Designing a nanobody against a Flavobacteriaceae immunity protein

The target is immunity protein 22 of a polymorphic toxin system from Flavobacteriaceae, or possibly one domain of it.

Target sequence: MDELHLWVGIFSGTEEEFHQLFDLTSFYNSQEGEDFERCGFCKYLNKNSYDNDFIGHVYIENDLQKLLDGLPSDQLTKDVLKYCKNNKLTNPNAMLYYGDEWLDGDSLAKEFEGLKYIGTFDWE

Starting nanobody (VHH): QLQLVESGGGLVQAGGSMRLSCAASRNIVDFYMGWHRQAPGKQRELVAKITDEKITYADSVKGRFTISRDNTKNTVYLQMNSLKVEDTAVYYCAAKDKNDADEYWGQGTQVTVSS

Predicted starting complex, target first:
């Protein structure tokens, strides 16, 4: 069973700055054992990298439905919409999901760059 | 860069016990370790894993299976007790690098539980 970790909230920077948090270029260009600057999400995870095939990061101002349309299922979109309403998160502009069954959500800081960690979900 | 070899599988009667071993080609301190299984015609599923602060079991094996690791021997074990016919599957050792996204898998070992 693959777990999907999910964050949603208000990122205070630009759209380009948001997506830069996930940039693995420095990791891919480094050689084994060489120091390199970890991306923002990597620092948050306390890892050198993450699996780029299982991540989504979306930045959309002032359109919660369009922001959440990037999620992999309609049920997930419904669940996250309910979370946002129940928690008075009325105008989020950023969302991130990451599929990693090895990642322990209990060990994660509850906030990443203004996005709140809202837990794990099934992919579908 | 990490090779995993499972052993200890075979034929066992329902109600019996079996211990699987997974030998790693190098030190495993920097790896999360786990066991998955795949029954014929089914998707591969998690059985057990060891991560930083906890051990996780699939609901179907809780109380019957125990995962452990011995970093000095670069080995991971799966003790399987009270085996059922539905535990019949190929069992795979898996490792996840704690620092990178890399995953490593063994070739698998067959476990067959007869009634």
């Amino acid at each position: 069973m693959d777990e999907l970790h999910l964050w949603v909230g208000i990122f205070s920077g630009t759209e380009e700055e948001f997506h830069q948090l996930f940039d693995l270029t420095s990791f891919y260009n480094s050689q084994e054992g060489e120091d390199f600057e970890r991306c923002g999400f990597c620092k948050y995870l306390n890892k050198n990298s993450y699996d780029n095939d299982f991540i989504g990061h979306v930045y959309i101002e002032n359109d919660l439905q369009k922001l959440l349309d990037g999620l992999p299922s309609d049920q997930l979109t419904k669940d996250v919409l309910k979370y946002c309403k129940n928690n008075k998160l009325t105008n989020p502009n950023a969302m991130l999901y990451y599929g990693d069954e090895w990642l322990d959500g209990d060990s994660l800081a509850k906030e990443f760059e203004g996005l709140k960690y809202i837990g794990t979900f099934d992919w579908e | 860069q990490l090779q995993l070899v499972e052993s200890g599988g075979g034929l066992v009667q329902a109600g019996g016990s079996m211990r699987l071993s997974c030998a790693a080609s190098r030190n495993i301190v920097d790896f999360y370790m786990g066991w998955h299984r795949q029954a014929p015609g089914k998707q591969r599923e998690l059985v057990a894993k060891i991560t930083d602060e906890k051990i996780t079991y699939a609901d179907s094996v809780k109380g019957r299976f125990t995962i452990s690791r011995d970093n000095t021997k670069n080995t991971v074990y799966l003790q399987m007790n009270s085996l059922k016919v539905e535990d019949t599957a190929v069992y795979y050792c898996a490792a996840k690098d704690k620092n990178d996204a890399d995953e490593y898998w063994g070739q698998g070992t067959q476990v067959t539980v007869s009634s």

Numbering runs sequentially along each chain and follows no antibody scheme. The target site is largely loop and rich in acidic residues. It covers loop residues N46 to D51, E101, W102 and D104, strand residues E3, Y98 and D100, and helical residues F27 and D106.

At the start, binder Y32, K49, A94 and K96 surround target W102, while CDR3 runs along target K47 to D51. All structures and outcomes here are computed rather than measured. Each mutant is built on and compared with the baseline, the best design so far.

Q: What does K96W/D100N do in CDR3?

A: It ranks far worse than the starting design. Binder K96 forms a salt bridge with target D100 and lies against W102, while binder D100 contacts target F27 and hydrogen-bonds to N48. The mutant cannot be placed reliably on the target. Losing the positive charge is a plausible cause, but neither replacement is tested alone.

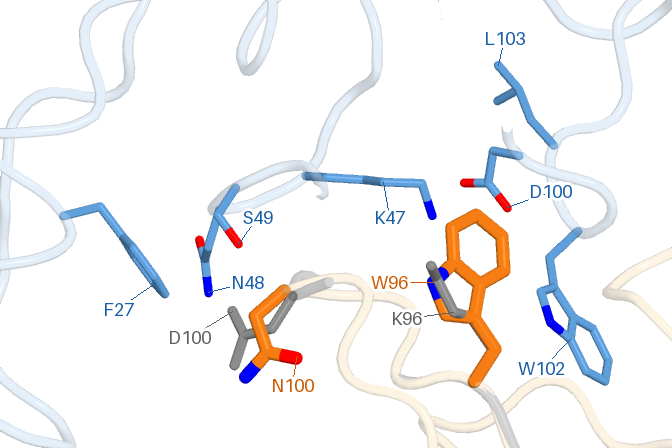
K96W/D100N is overlaid on the earlier pose near target F27, N48, D100 and W102, with old side chains gray, new ones orange and target residues blue. In every panel, a dashed line is a polar contact in that particular model; only those that persist from model to model count as bonds in the text.

Q: How does M33V/E103W fare?

A: It underperforms badly in silico. In the baseline, M33 of CDR1 grazes target W102, and E103 of CDR3 hydrogen-bonds to it while sitting near the negative charge of target D100. The mutant's binding mode is uncertain. Tryptophan would remove that repulsion, but its bulk and the loss of a hydrogen-bond acceptor may cost more.

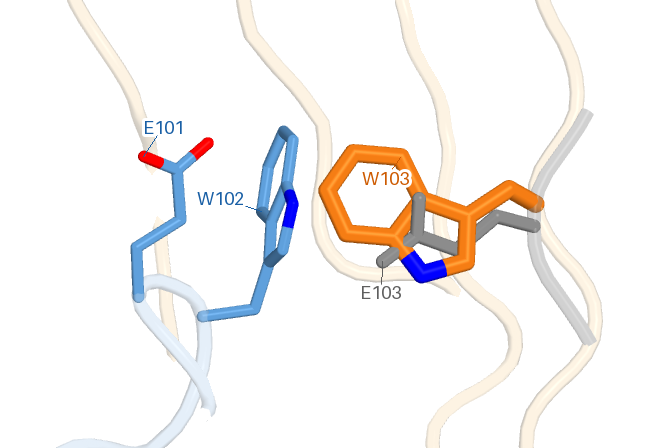
Binder E103W is shown with target E101 and W102.

Q: What happens with G34K in CDR1?

A: It is predicted to destabilize the complex severely. Binder G34 only brushes target W102, and the lysine version gives no trustworthy arrangement. There may be no room here for a long, charged side chain.

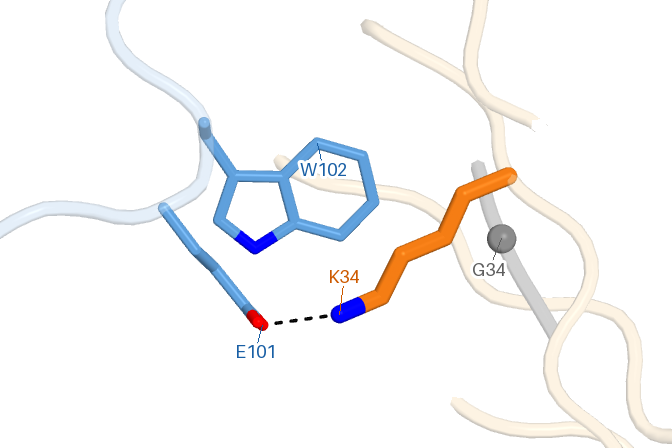
Binder G34K appears beside target E101 and W102.

Q: What about Y32T/A101G?

A: The pair ranks far worse. Binder Y32 in CDR1 rests on target W102, while A101 in CDR3 touches target Y50 and D51 and hydrogen-bonds to S49 through its backbone. Both replacements remove packing surface and glycine may loosen the loop, though there is no dependable model of the mutant to confirm this.

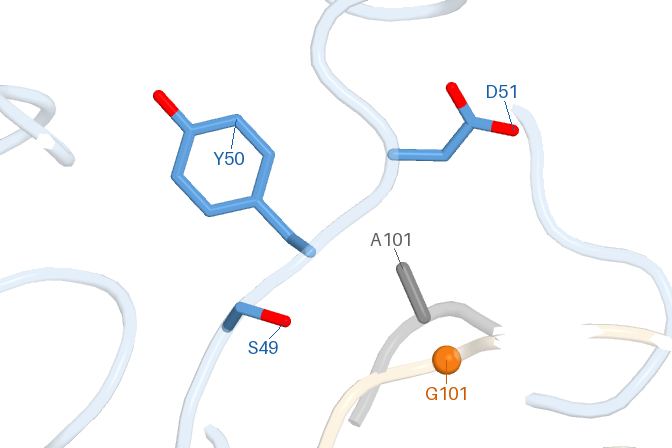
A101G is overlaid on the earlier pose beside target S49, Y50 and D51.

Q: How does M33L/D100N compare?

A: It ranks better and becomes the baseline. Binder L33 grazes target W102 as methionine does, and N100 keeps the contact with target F27 and the hydrogen bond to N48. Elsewhere, binder K54 loses its packing against target D104 but keeps its salt bridges. These contacts do not explain the gain, although shedding a negative charge may suit an acidic target.

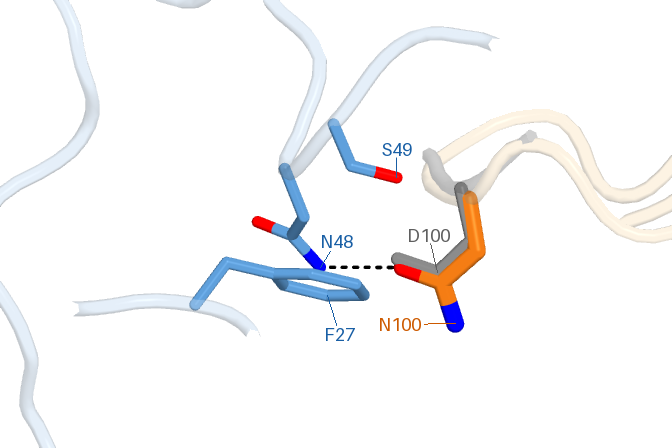
Binder D100N is shown with target F27, N48 and S49.

Q: What is the effect of K54R/K96Y?

A: It is expected to hurt greatly. Binder K54 in CDR2 forms salt bridges with target D104 and D106, which arginine could in principle retain. Tyrosine cannot replace the salt bridge from binder K96 to target D100, making it the likelier culprit, but the mutant has no reliable pose to check.

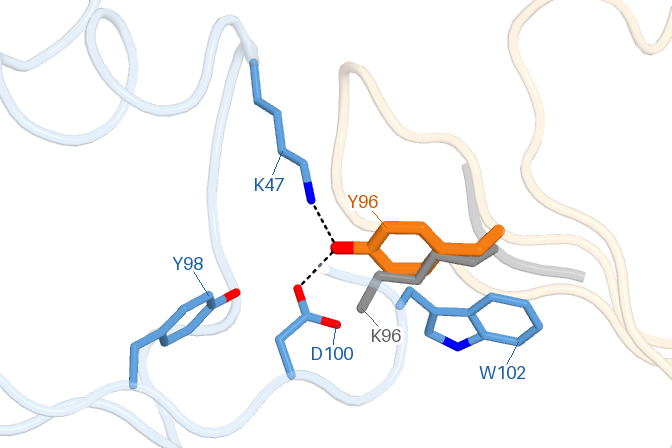
Binder K96Y appears among target K47, Y98, D100 and W102.

Q: And K96R on its own?

A: This mutant outperforms the baseline in silico and is carried forward. Like lysine, R96 pairs with target D100 and lies against W102. Nearby, binder N99 gains packing against target N48, and A101 loses it against target D51. Arginine's flat, charged end may be better suited to meeting a carboxylate and an aromatic ring at once.

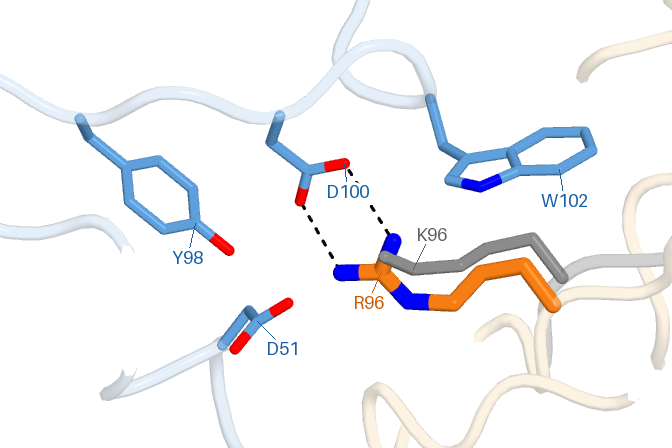
Binder K96R is shown with target D51, Y98, D100 and W102.

Q: What comes of T51I/N99W?

A: Together they are predicted to stabilize the complex, and both join the baseline. In CDR2, I51 meets target W102 as threonine does, but with a more hydrophobic side chain. In CDR3, W99 keeps the backbone hydrogen bonds to target N48 and S49, while its packing shifts from N48 to K47. Either replacement may bury more nonpolar surface, and their contributions are not separated.

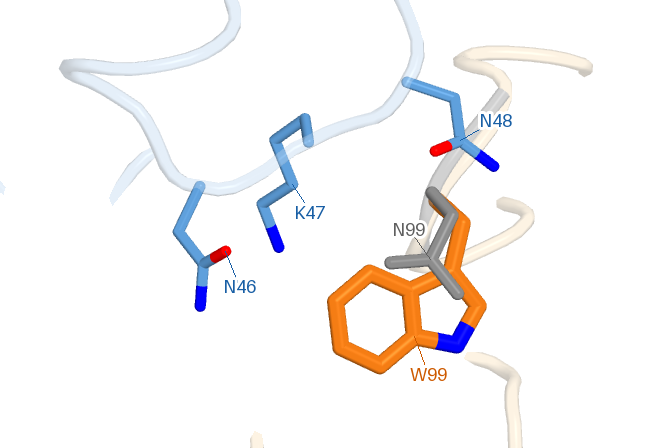
Binder N99W appears beside target N46, K47 and N48.

Q: How does Y32G/A101R perform?

A: It underperforms by a wide margin in silico. By now binder Y32 hydrogen-bonds to target K47 as well as resting on W102, and binder A101 sits against target Y50. No convincing complex emerges for the mutant. Glycine would give up both tyrosine contacts, and arginine may be too large for the space alanine fills.

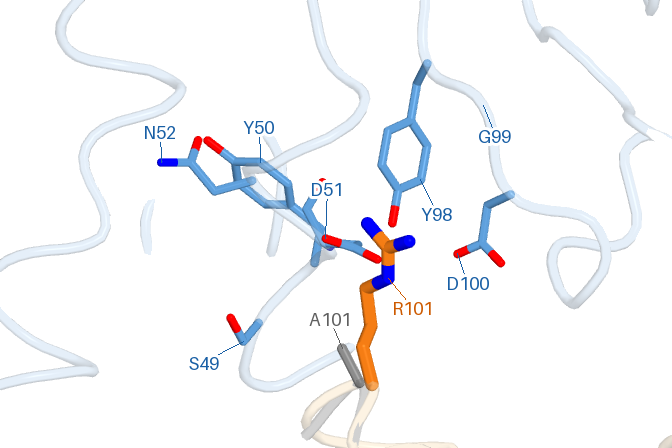
Binder A101R is overlaid on the earlier pose near target S49, Y50, D51 and Y98.

Q: Where does Y32Q/L33M rank?

A: It ranks worse, so the baseline stays. Glutamine keeps the tyrosine's packing against target W102 but loses its hydrogen bond to target K47. Binder position 33 remains marginal to the interface, and A101 regains contact with target D51. The lost bond could explain the drop, though the return to methionine may also matter.

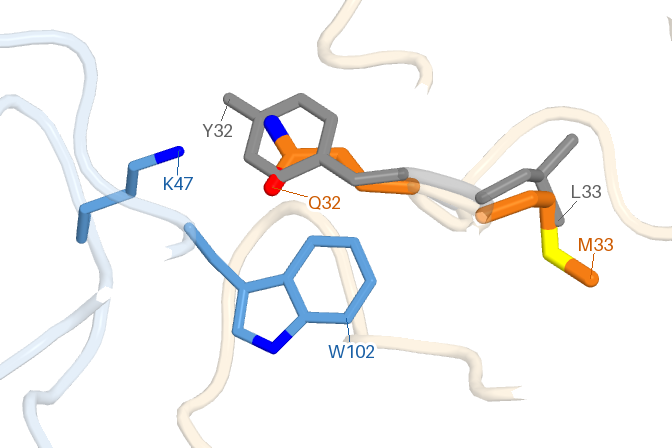
Binder Y32Q/L33M is shown with target K47 and W102.

Q: What does I51L do in CDR2?

A: It ranks about the same, and isoleucine is retained. Leucine keeps the contact with target W102 and also reaches target D104, with no evident benefit. The position seems to accept either shape of medium-sized aliphatic side chain.

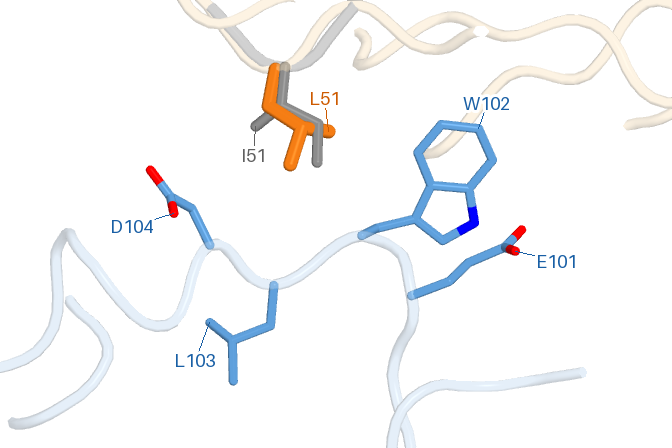
Binder I51L appears with target E101, W102, L103 and D104.

Q: What happens with K54P/W99N?

A: The pair is expected to hurt. Proline gives up the salt bridges from binder K54 to target D104 and D106, leaving only a glancing contact with D104. Binder N99 keeps the backbone hydrogen bonds but lies against target N48 instead of K47. The lost charge pairs, the lost aromatic packing or both may be responsible.

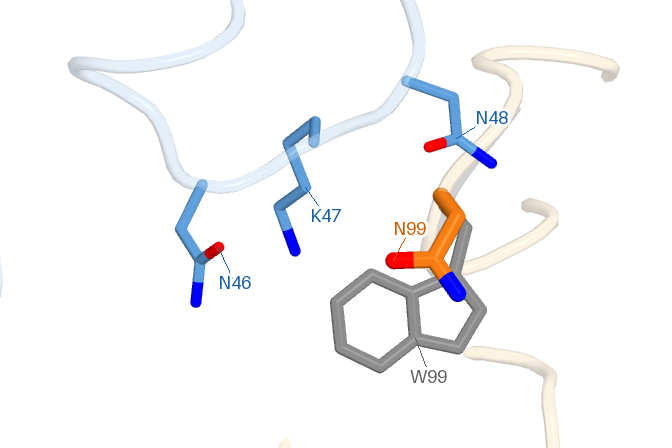
Binder W99N is shown beside target N46, K47 and N48.

Q: How about I51W?

A: This mutant ranks far worse. Binder I51 fits against target W102, whereas tryptophan leaves the nanobody's placement in doubt. Since threonine, isoleucine and leucine are all accommodated, the large ring probably exceeds the available space.

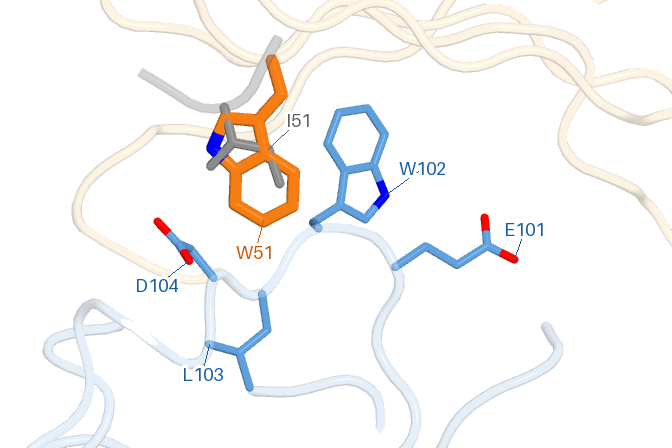
Binder I51W appears among target E101, W102, L103 and D104.

Q: What is the result of I51T/A94S?

A: It is predicted to destabilize the complex. Binder T51 still meets target W102, but S94 in CDR3 only skims the ring that alanine packs against. Elsewhere, binder K49 gains packing with target W102, and binder E103 comes close to the like charge of target D51. Two added hydroxyls may make a poorer setting for the tryptophan, though neither can be singled out.

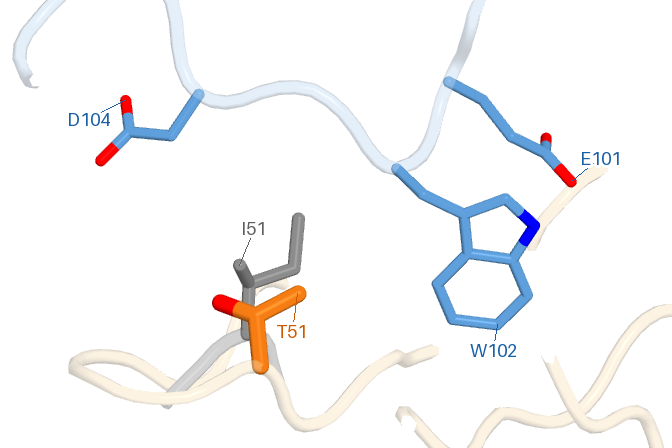
Binder I51T is shown with target E101, W102 and D104.

Q: How does R96K compare?

A: It underperforms in silico, so arginine stays. Both side chains form the salt bridge with target D100 and touch W102, so the contacts alone do not account for the difference. Still, arginine has now ranked above lysine as a single replacement in two backgrounds, consistent with a better fit for its flat guanidinium group.

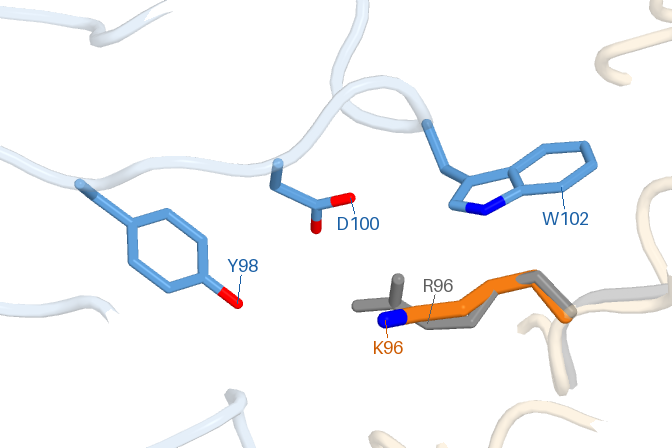
Binder R96K appears beside target Y98, D100 and W102.

Q: What comes of K49Y/N100M?

A: These replacements are expected to hurt severely. Binder K49 in CDR2 hydrogen-bonds to the backbone of target E101, while binder N100 touches target F27 and hydrogen-bonds to N48. Both bonds may be lost along with a positive charge, but the modelled complex is too uncertain to show it.

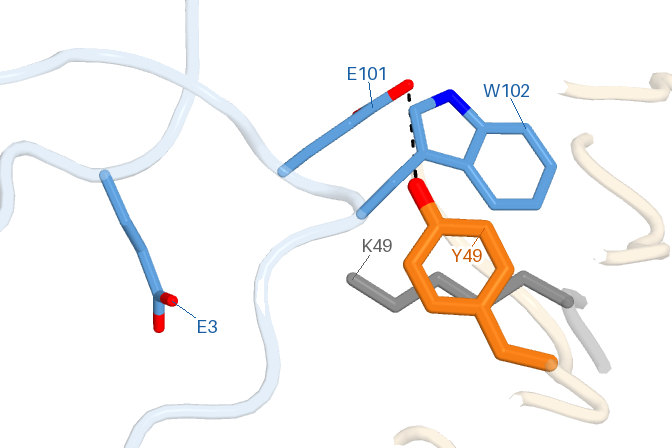
Binder K49Y is shown with target E3, E101 and W102.

The best design overall carries M33L/T51I/K96R/N99W/D100N. It ranks far better than the start, and its interface is predicted with confidence.

Final sequence: QLQLVESGGGLVQAGGSMRLSCAASRNIVDFYLGWHRQAPGKQRELVAKIIDEKITYADSVKGRFTISRDNTKNTVYLQMNSLKVEDTAVYYCAARDKWNADEYWGQGTQVTVSS

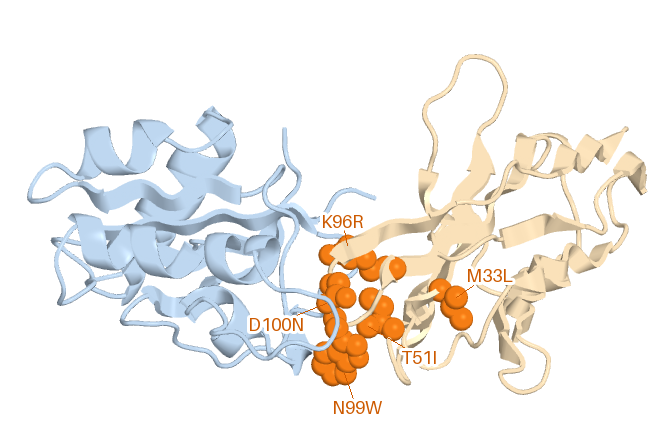
The whole final complex has the target in pale blue and the binder in pale orange, with side chains that differ from the start as orange spheres.

The predictions favor a binder that surrounds target W102 and meets the neighboring acidic residues with positive charge. Around that ring, they favor binder Y32, which also bonds to target K47, a medium aliphatic side chain at 51 and a small nonpolar one at 94. The clearest single preference is arginine at binder 96, touching both target W102 and D100. Binder K54 pairs with target D104 and D106, binder H36 and K49 hydrogen-bond to target E101, and binder E103 does so to target W102.

Along target K47 to Y50, the favored CDR3 makes backbone hydrogen bonds through K98 and W99, with an aromatic side chain at 99, a neutral amide at 100 and alanine at 101. These side-chain preferences come from paired replacements and are less certain. The predictions argue against lysine at binder 34 and tryptophan at 51, probably because of crowding. Paired replacements also warn against aromatics at 96, shrinking Y32, and giving up the polar contacts of binder positions 49, 54, 100 and 103.